# Redesigning a Helical Minibinder Against Chorismate Lyase

The target is chorismate lyase from *Pseudoalteromonas*, and the binder is a 63-residue minibinder.

Target sequence: MIVLKHPLSIDFSWQSSLSELSVPAALKPVLSDTGSLTERLKQKSADFKVVVLNEQPITAKLWGETAHDYICREVLLYCDEVVQVYAQSWISIPACEKGVEQLGDTPLGEVLFQNELWQRSELEMAEVESREELAQLLKRSDITRMPIFARRRIFSQSEAHVMVCEVFLPEVLDAA

Starting binder sequence: MSREERRRELEEELERLDKEIRYLERILKENPPKDPRKRRRIKWMLEYAQAKYEEVEKKLEEL

This is the structural model for those sequences.
Amino acid sequence: MIVLKHPLSIDFSWQSSLSELSVPAALKPVLSDTGSLTERLKQKSADFKVVVLNEQPITAKLWGETAHDYICREVLLYCDEVVQVYAQSWISIPACEKGVEQLGDTPLGEVLFQNELWQRSELEMAEVESREELAQLLKRSDITRMPIFARRRIFSQSEAHVMVCEVFLPEVLDAA
Amino acid sequence: MSREERRRELEEELERLDKEIRYLERILKENPPKDPRKRRRIKWMLEYAQAKYEEVEKKLEEL
């Protein structure tokens, strides 16, 4: 058993095209869906739930050539008591000042999609390289023996920006 | 690594992937697990192996 450090590492080999990544065919439409992940999960479930695992301030260089201060929030997204997604939101301080950090049970992506002022970067995708940490977090040893995939994108408005990274478990493909 | 040795490694990987794909397909067709979660896991692994096979084929074509 290892001591988990939060946030879990998302330092993966990010690709801008699915053609650069070997992905199960059934997962491709999910990874490439530019719409709201929350809406997709709500549509397939009777009970959708967001569980916040951790929230901490971190300074990092995620956007442009300079370091910025962020609130990094880790969550699990559940459909009908089954975890579907582990996600990290890196919320810049100017974005916090616009009220973006008010997540409750509303996923950040849904809020950002409802506001036309937020511009969206193209999606990047990766195979997860921190499976042991994720397996320990979720108490699921089976995760270490299967490929797991993630996507990320940046929402921006003037000097405010939010990076959202979503790690998809196989259960995301279950029917309601 | 020489071009010839790289080709051999890629061909061996295709052979391993082909065997894995045939094995997983056989399970799903002839003896699928009753538990839907186990079936989903096998299908996930099959589709990943198929995607890897295509990736390796592309690398061989570019060699």
């Amino acid at each position: 058993m290892i001591v988990l450090k939060h946030p879990l590492s998302i330092d993966f080999s990010w690709q801008s095209s699915l053609s650069e990544l070997s992905v199960p065919a059934a997962l491709k439409p999910v990874l490439s869906d530019t719409g709201s992940l929350t809406e997709r999960l709500k549509q397939k479930s009777a009970d959708f739930k967001v569980v916040v695992l951790n929230e901490q301030p971190i300074t990092a260089k995620l956007w442009g050539e300079t370091a910025h201060d962020y609130i990094c929030r880790e969550v699990l997204l559940y459909c009908d008591e089954v975890v579907q997604v582990y996600a990290q939101s890196w919320i810049s301080i100017p974005a916090c000042e616009k009220g973006v950090e008010q997540l409750g049970d509303t996923p950040l992506g849904e809020v950002l999609f409802q506001n036309e002022l937020w511009q969206r970067s193209e999606l990047e995708m990766a195979e997860v390289e921190s499976r042991e940490e994720l397996a320990q977090l979720l108490k699921r040893s089976d995760i270490t023996r299967m490929p797991i995939f993630a996507r990320r994108r940046i929402f921006s408005q003037s000097e405010a920006h939010v990076m959202v990274c979503e790690v998809f478990l196989p259960e995301v493909l279950d029917a309601a | 690594m020489s071009r010839e040795e790289r080709r051999r490694e890629l061909e061996e990987e295709l052979e391993r992937l082909d065997k894995e794909i045939r094995y997983l397909e056989r399970i799903l067709k002839e003896n699928p697990p009753k538990d839907p979660r186990k079936r989903r896991r096998i299908k996930w692994m099959l589709e990943y192996a198929q995607a890897k096979y295509e990736e390796v084929e592309k690398k061989l074509e570019e060699l």

Every structure and every outcome described here is a computational prediction; none has been measured in the laboratory.

## Around E171 and the P147 loop

Step 1 makes R40Q and R41F together in the starting design, on the binder's second helix. The pair ranks far worse, and the starting design stays the best so far. Before the edits, the binder's R40 lies against the target's E171 and D174 and forms salt bridges with both, while its R41 touches the target's D142 but sits close to R145, a like charge. With Q40 and F41 the prediction settles on no reliable placement, so no new contacts can be read. Loss of the positive charge facing two acidic residues may contribute, though the two edits cannot be separated.

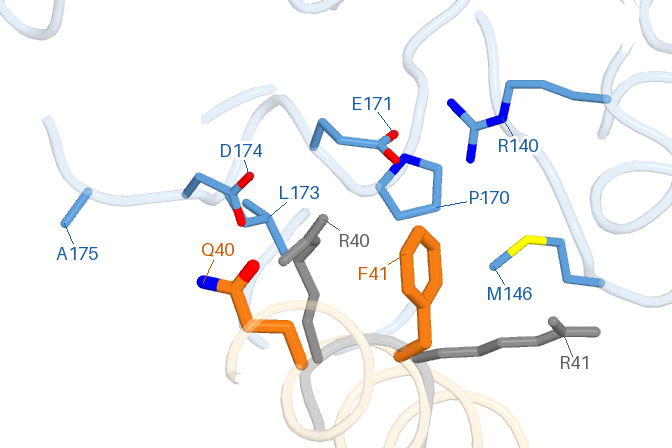
Close-up of R40Q and R41F laid onto the earlier design's pose, with old side chains in gray, new ones in orange and target residues, including E171 and D174, in blue. Each close-up shows one of several predicted models, with close polar atoms joined by dashes; the text goes by what most predictions agree on, which may be fewer bonds.

Step 2 returns to the starting design and makes W44Y and E47Q, also on helix 2. The result is a far better predicted binder, which becomes the best design so far. The binder's W44 touches a broad patch of the target (P24, L27, M146, P147, F149, P170 and L173) and hydrogen-bonds to the backbone of P147. Y44 keeps that hydrogen bond and the contacts with P24, P147, P170 and L173, but gives up the other three. One turn along, Q47 still hydrogen-bonds to the backbone of the target's A25 and A26, as E47 did, and now also touches A25. A smaller aromatic residue that keeps its polar contact probably suits this patch, but the gain belongs to the pair.

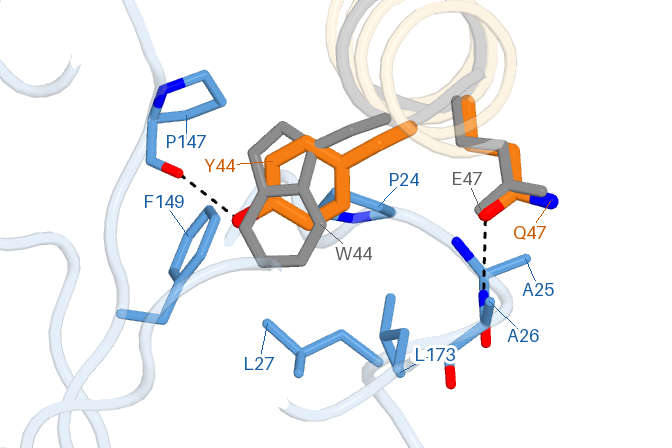
Close-up of W44Y and E47Q, with target residues including P24, A25, P147 and L173.

Step 3 adds R41Y and K58R to the best design so far. The modelled interaction gets stronger, and both edits are carried forward. In the step 2 design, the binder's R41 touches the target's M146, P170 and E171 and makes salt bridges with E171 and D174. Y41 retains only the contact with M146, yet the neighboring R40 now lies against P170 and E171 and gains a salt bridge with E171. The acidic patch thus keeps a positive partner, which may explain why losing one arginine is tolerated. At the far end of the helix, K58 has no steady contact and R58 only grazes the target's S19.

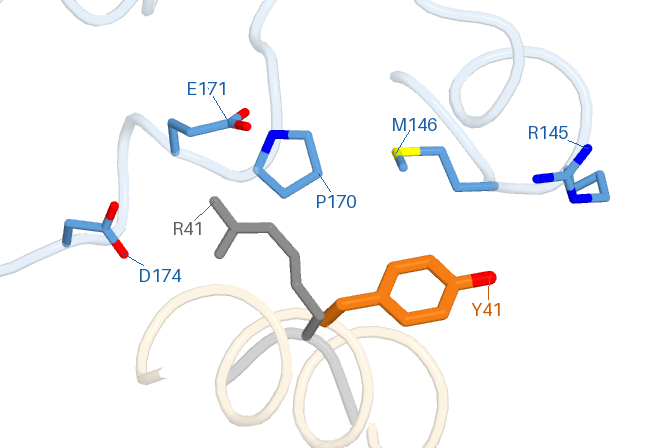
Close-up of R41Y, with target residues including M146, P170, E171 and D174.

Step 4 tests Y41F with Y44M. The complex is predicted to be strongly destabilized, and the step 3 design stays the best so far. Here the binder moves to another part of the target: F41 rests on P57, I58, D69, Y70 and I93, and M44 on P57 and I71. Gone are Y41's contact with the target's M146 and all of Y44's contacts, including its hydrogen bond to the backbone of P147. Neither new side chain has a hydroxyl, so a loss of polar anchoring is a plausible reason, but the edits come as a pair.

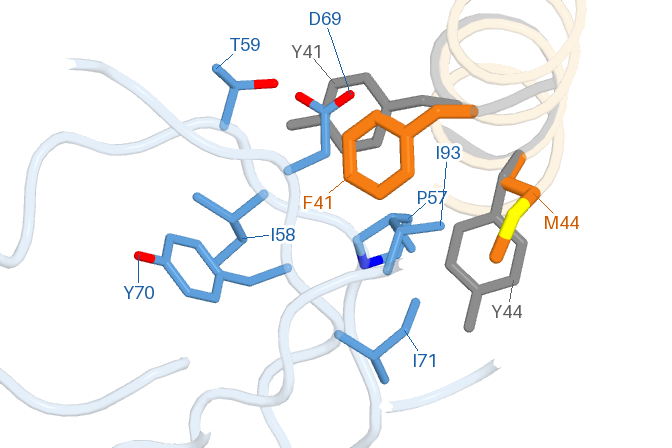
Close-up of Y41F and Y44M, with the old binder laid onto the new pose and target residues including P57, Y70, I71 and I93.

Step 5 makes R40Q and Y44F in the same best design so far. It scores far below that design, which is kept. The binder's R40 had been in contact with the target's P170 and E171, with salt bridges to E171 and D174; Y44 had touched P24, P147, P170 and L173 while hydrogen-bonding to the backbone of P147. No dependable pose emerges for the variant. F44 keeps the aromatic ring but cannot form a side-chain hydrogen bond, and Q40 carries no charge; either change, or both, may matter.

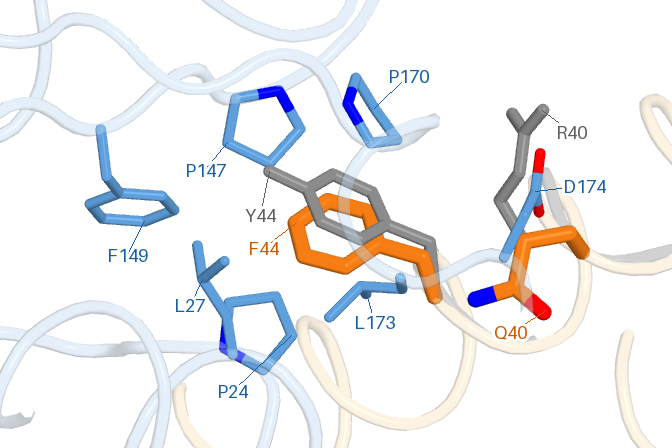
Close-up of R40Q and Y44F laid onto the earlier design's pose, with target residues including P147, P170, L173 and D174.

## From the S22 loop back to E171

Step 6 turns to the end of helix 2 with K52E and R58Y. This is a much poorer predicted binder, so the best design so far does not change. The binder's K52 had rested against the target's S22, and R58 had made only slight contact with S19. The variant has no trustworthy placement. With so little contact to lose, the old interface does not explain the size of the drop.

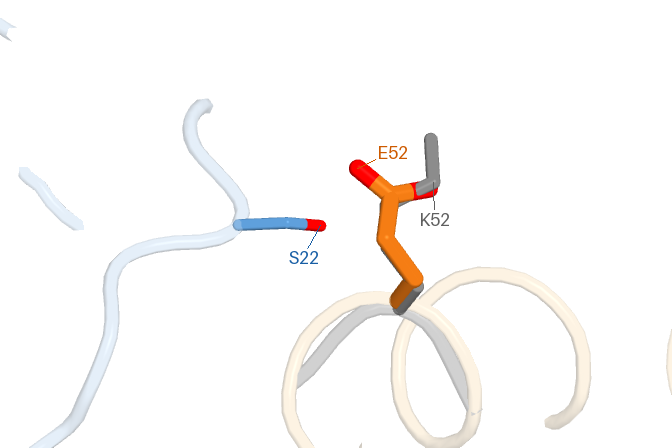
Close-up of K52E laid onto the earlier design's pose, with the target's S22.

Step 7 comes back to the middle of the helix with R40L and Y44Q. The design ranks far worse and is set aside. L40 can form neither of R40's salt bridges with the target's E171 and D174. Q44 remains able to hydrogen-bond but lacks the ring that had covered the target's P24, P147, P170 and L173. The predicted pose is again too uncertain to read. Loss of the aromatic surface is one possible cause, not separable from the change at position 40.

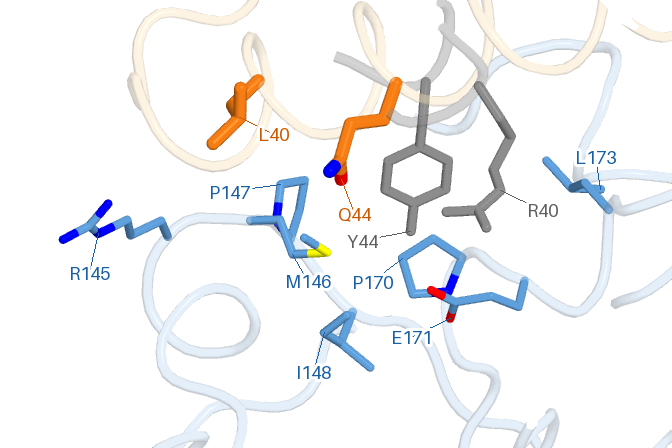
Close-up of R40L and Y44Q, with target residues including P147, P170, E171 and L173.

Step 8 makes Y48S and K52L. The modelled interaction becomes far weaker, and the step 3 design still leads. The binder's Y48 had touched the target's S22, P24, P147 and F149 and hydrogen-bonded to E127, while K52 had rested on S22. No firm pose replaces these contacts. Serine is much smaller than tyrosine, so it probably leaves much of this surface uncovered, although K52L may share the blame.

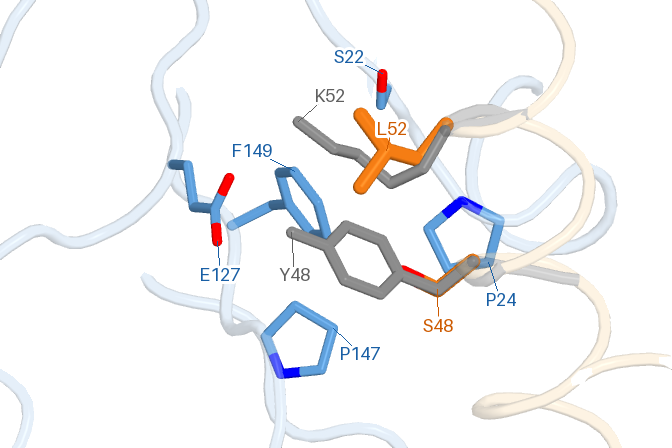
Close-up of Y48S and K52L laid onto the earlier design's pose, with target residues including S22, E127 and F149.

Step 9 enlarges two side chains at once, with Y48W and A51H. The complex is predicted to be far less stable, and neither edit is kept. The binder's A51 is a small residue sitting against the target's S22, next to the surface that Y48 covers. The variant's placement cannot be trusted. Crowding is a reasonable inference, since both new side chains are larger, but the step does not show which one causes trouble.

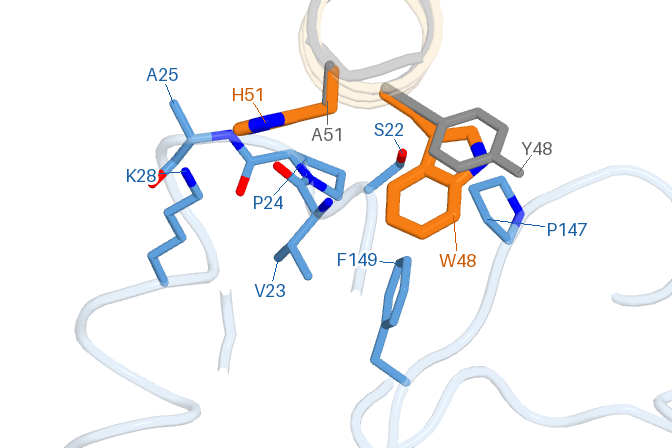
Close-up of Y48W and A51H laid onto the earlier design's pose, with target residues including S22, P24, P147 and F149.

Step 10 makes R40M and K43R. This design ranks better than the best so far and replaces it. The binder's R40 had touched the target's P170 and E171 and bridged to E171 and D174; M40 instead lies against P170 and L173. Meanwhile the binder's R37 exchanges its salt bridge with E171 for one with D174, moves out of reach of the like-charged R140 and touches V82. Y41 gains a hydrogen bond to R140. A hydrophobic side chain plausibly suits P170 and L173 while R37 still supplies positive charge. Position 43 has no steady contact before or after.

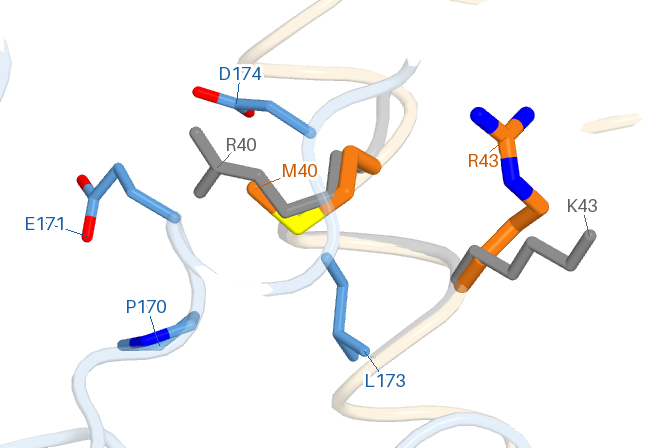
Close-up of R40M and K43R, with the target's P170, E171, L173 and D174.

## Along S22 to A26

Step 11 makes Q47W and Y48H in the step 10 design. It scores far below its parent, which remains the best so far. The binder's Q47 had touched the target's P24 and A25 and hydrogen-bonded to the backbone of A25 and A26; Y48 had covered S22, P24, E127, P147 and F149, with a hydrogen bond to E127. The variant yields no reliable pose. Tryptophan is much bulkier than glutamine and may not fit in its place, but Y48H changes an equally well-connected position.

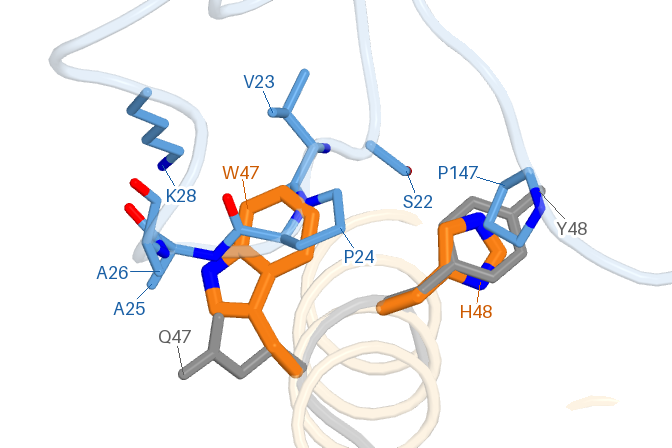
Close-up of Q47W and Y48H laid onto the earlier design's pose, with target residues including S22, P24, A25 and A26.

Step 12 tries Q47S with A51V. The outcome is again far worse, but this time the pose can be read. S47 still touches the target's P24 and hydrogen-bonds to the backbone of A25, but loses the contact with A25's side and the hydrogen bond to A26. V51 still rests on S22, and Y48 no longer packs against E127. Serine's shorter reach may account for part of the loss; the modest change in contacts does not fully explain so large a drop.

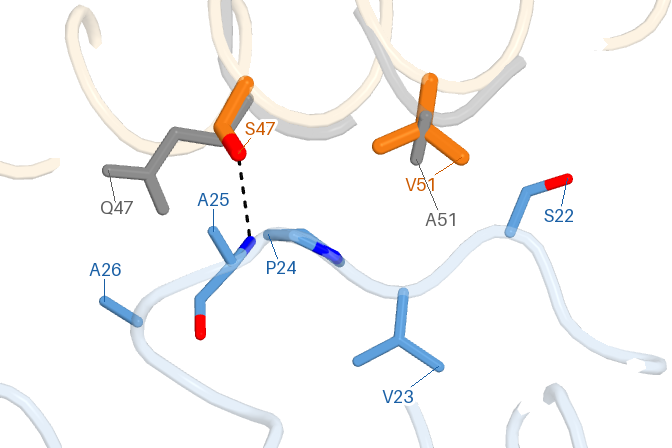
Close-up of Q47S and A51V, with the target's S22, V23, P24, A25 and A26.

Step 13 makes K38E and E55L. The design ranks about level with the best so far, and the edits are not carried forward. Position 38 has no steady contact in either version. The binder's E55 gives up its hydrogen bond to the target's S22, and L55 touches E20 instead. R58 gains a salt bridge with E20 and a hydrogen bond to the backbone of S19, while Y48 loses its contact with P24. These gains and losses may roughly cancel.

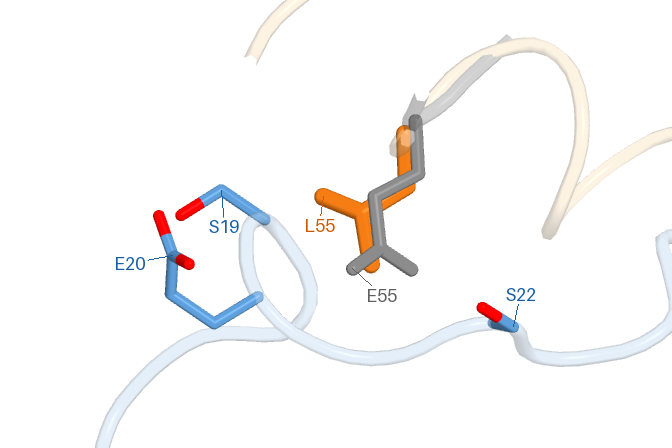
Close-up of E55L, with the target's S19, E20 and S22.

Step 14 makes Y48E and K52A. It is a far poorer predicted binder, and the step 10 design stands. Both the broad contacts of the binder's Y48 and K52's contact with the target's S22 lose any dependable counterpart. A negative charge at position 48 would face the target's E127, so repulsion is a likely contributor, with the effect of K52A unresolved.

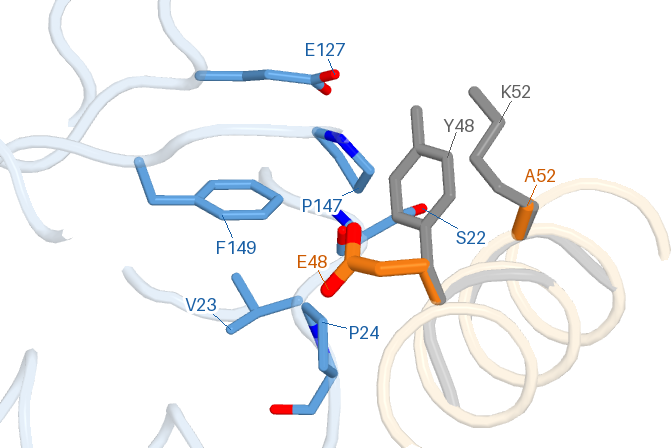
Close-up of Y48E and K52A laid onto the earlier design's pose, with target residues including S22, E127 and F149.

Step 15 changes two tyrosines, with Y44F and Y48R. The prediction worsens greatly, and the best design so far is unchanged. F44 cannot repeat Y44's hydrogen bond to the backbone of the target's P147. R48 could in principle pair with the target's E127, but it lacks the aromatic ring that had lain against P24, P147 and F149. With no settled pose, the two losses cannot be weighed separately.

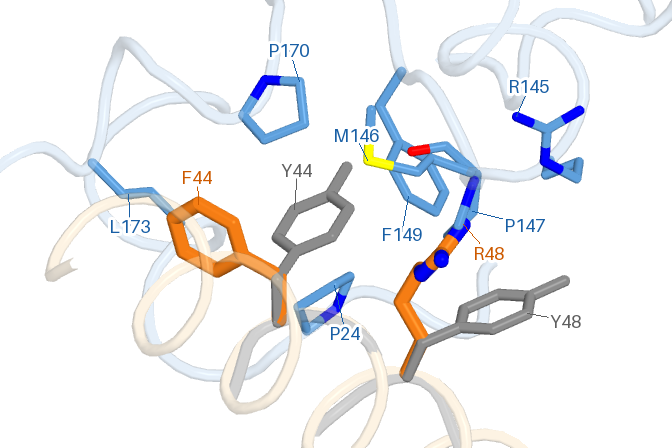
Close-up of Y44F and Y48R laid onto the earlier design's pose, with target residues including P24, P147, F149 and L173.

Step 16 makes Y48N and E55T. The modelled interaction is far weaker, and the edits are dropped. N48 is polar but small and not aromatic, so it probably cannot cover the surface that the binder's Y48 shares with the target's P24, P147 and F149. E55 had hydrogen-bonded to S22; the part played by T55 is unclear, because the placement is unreliable.

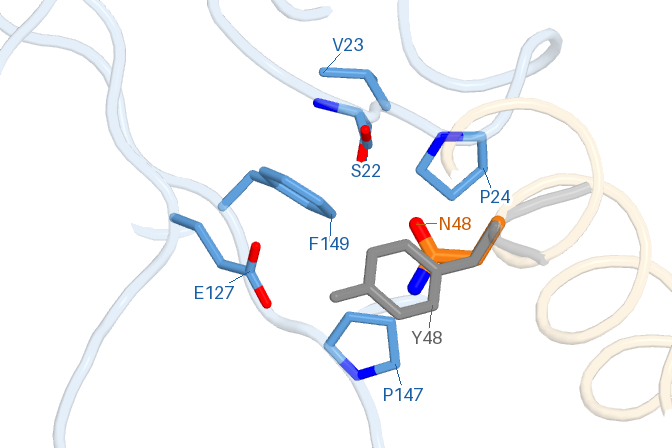
Close-up of Y48N laid onto the earlier design's pose, with target residues including S22, E127, P147 and F149.

## The complete interface

The best design overall is the one from step 10, which ranks far better than the starting design. It carries R40M, R41Y, K43R, W44Y, E47Q and K58R, all on helix 2.

Final binder sequence: MSREERRRELEEELERLDKEIRYLERILKENPPKDPRKRMYIRYMLQYAQAKYEEVERKLEEL

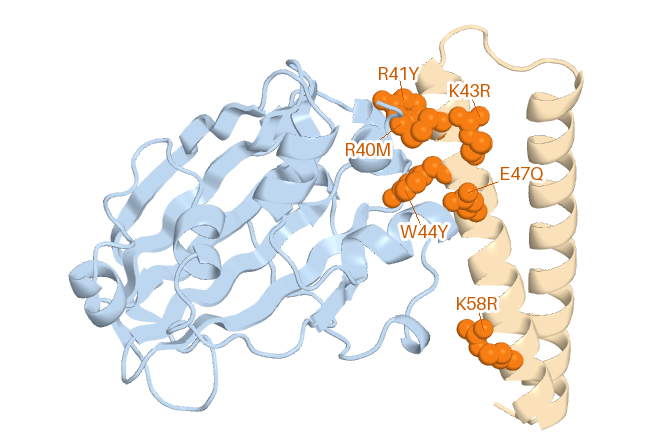
The whole final complex, with the target in pale blue, the binder in pale orange and the side chains that differ from the start as orange spheres.

## What this target wants from a binder

The predictions favor a helix whose center presents two tyrosines. At position 44, tyrosine covers the target's P24, P147, P170 and L173 and hydrogen-bonds to the backbone of P147. Every design with phenylalanine, methionine or glutamine there ranks far worse, which fits a need for both a ring and a polar group, though each came with a second edit. At position 48, tyrosine joins S22, P24, P147 and F149 to E127. Serine, tryptophan, histidine, glutamate, arginine and asparagine all appear in far worse designs, again always in company.

Position 47 favors a medium-sized polar side chain that reaches the backbone of A25 and A26; designs with tryptophan or serine there fare badly. Position 51 is best left small, since histidine and valine both appear in failed pairs. Near the target's acidic E171 and D174, the binder appears to need some positive charge, which R37 supplies in the final design. That leaves position 40 free for methionine against P170 and L173, and position 41 for tyrosine.

Towards the helix end, lysine at position 52 is the safer choice, though its replacements were never tested alone. Position 55 seems more tolerant, as leucine there, alongside K38E, leaves the ranking about level. The main things to avoid are stripping the hydroxyl or the ring from the central tyrosines, adding bulk beside S22, and placing negative charge opposite E127.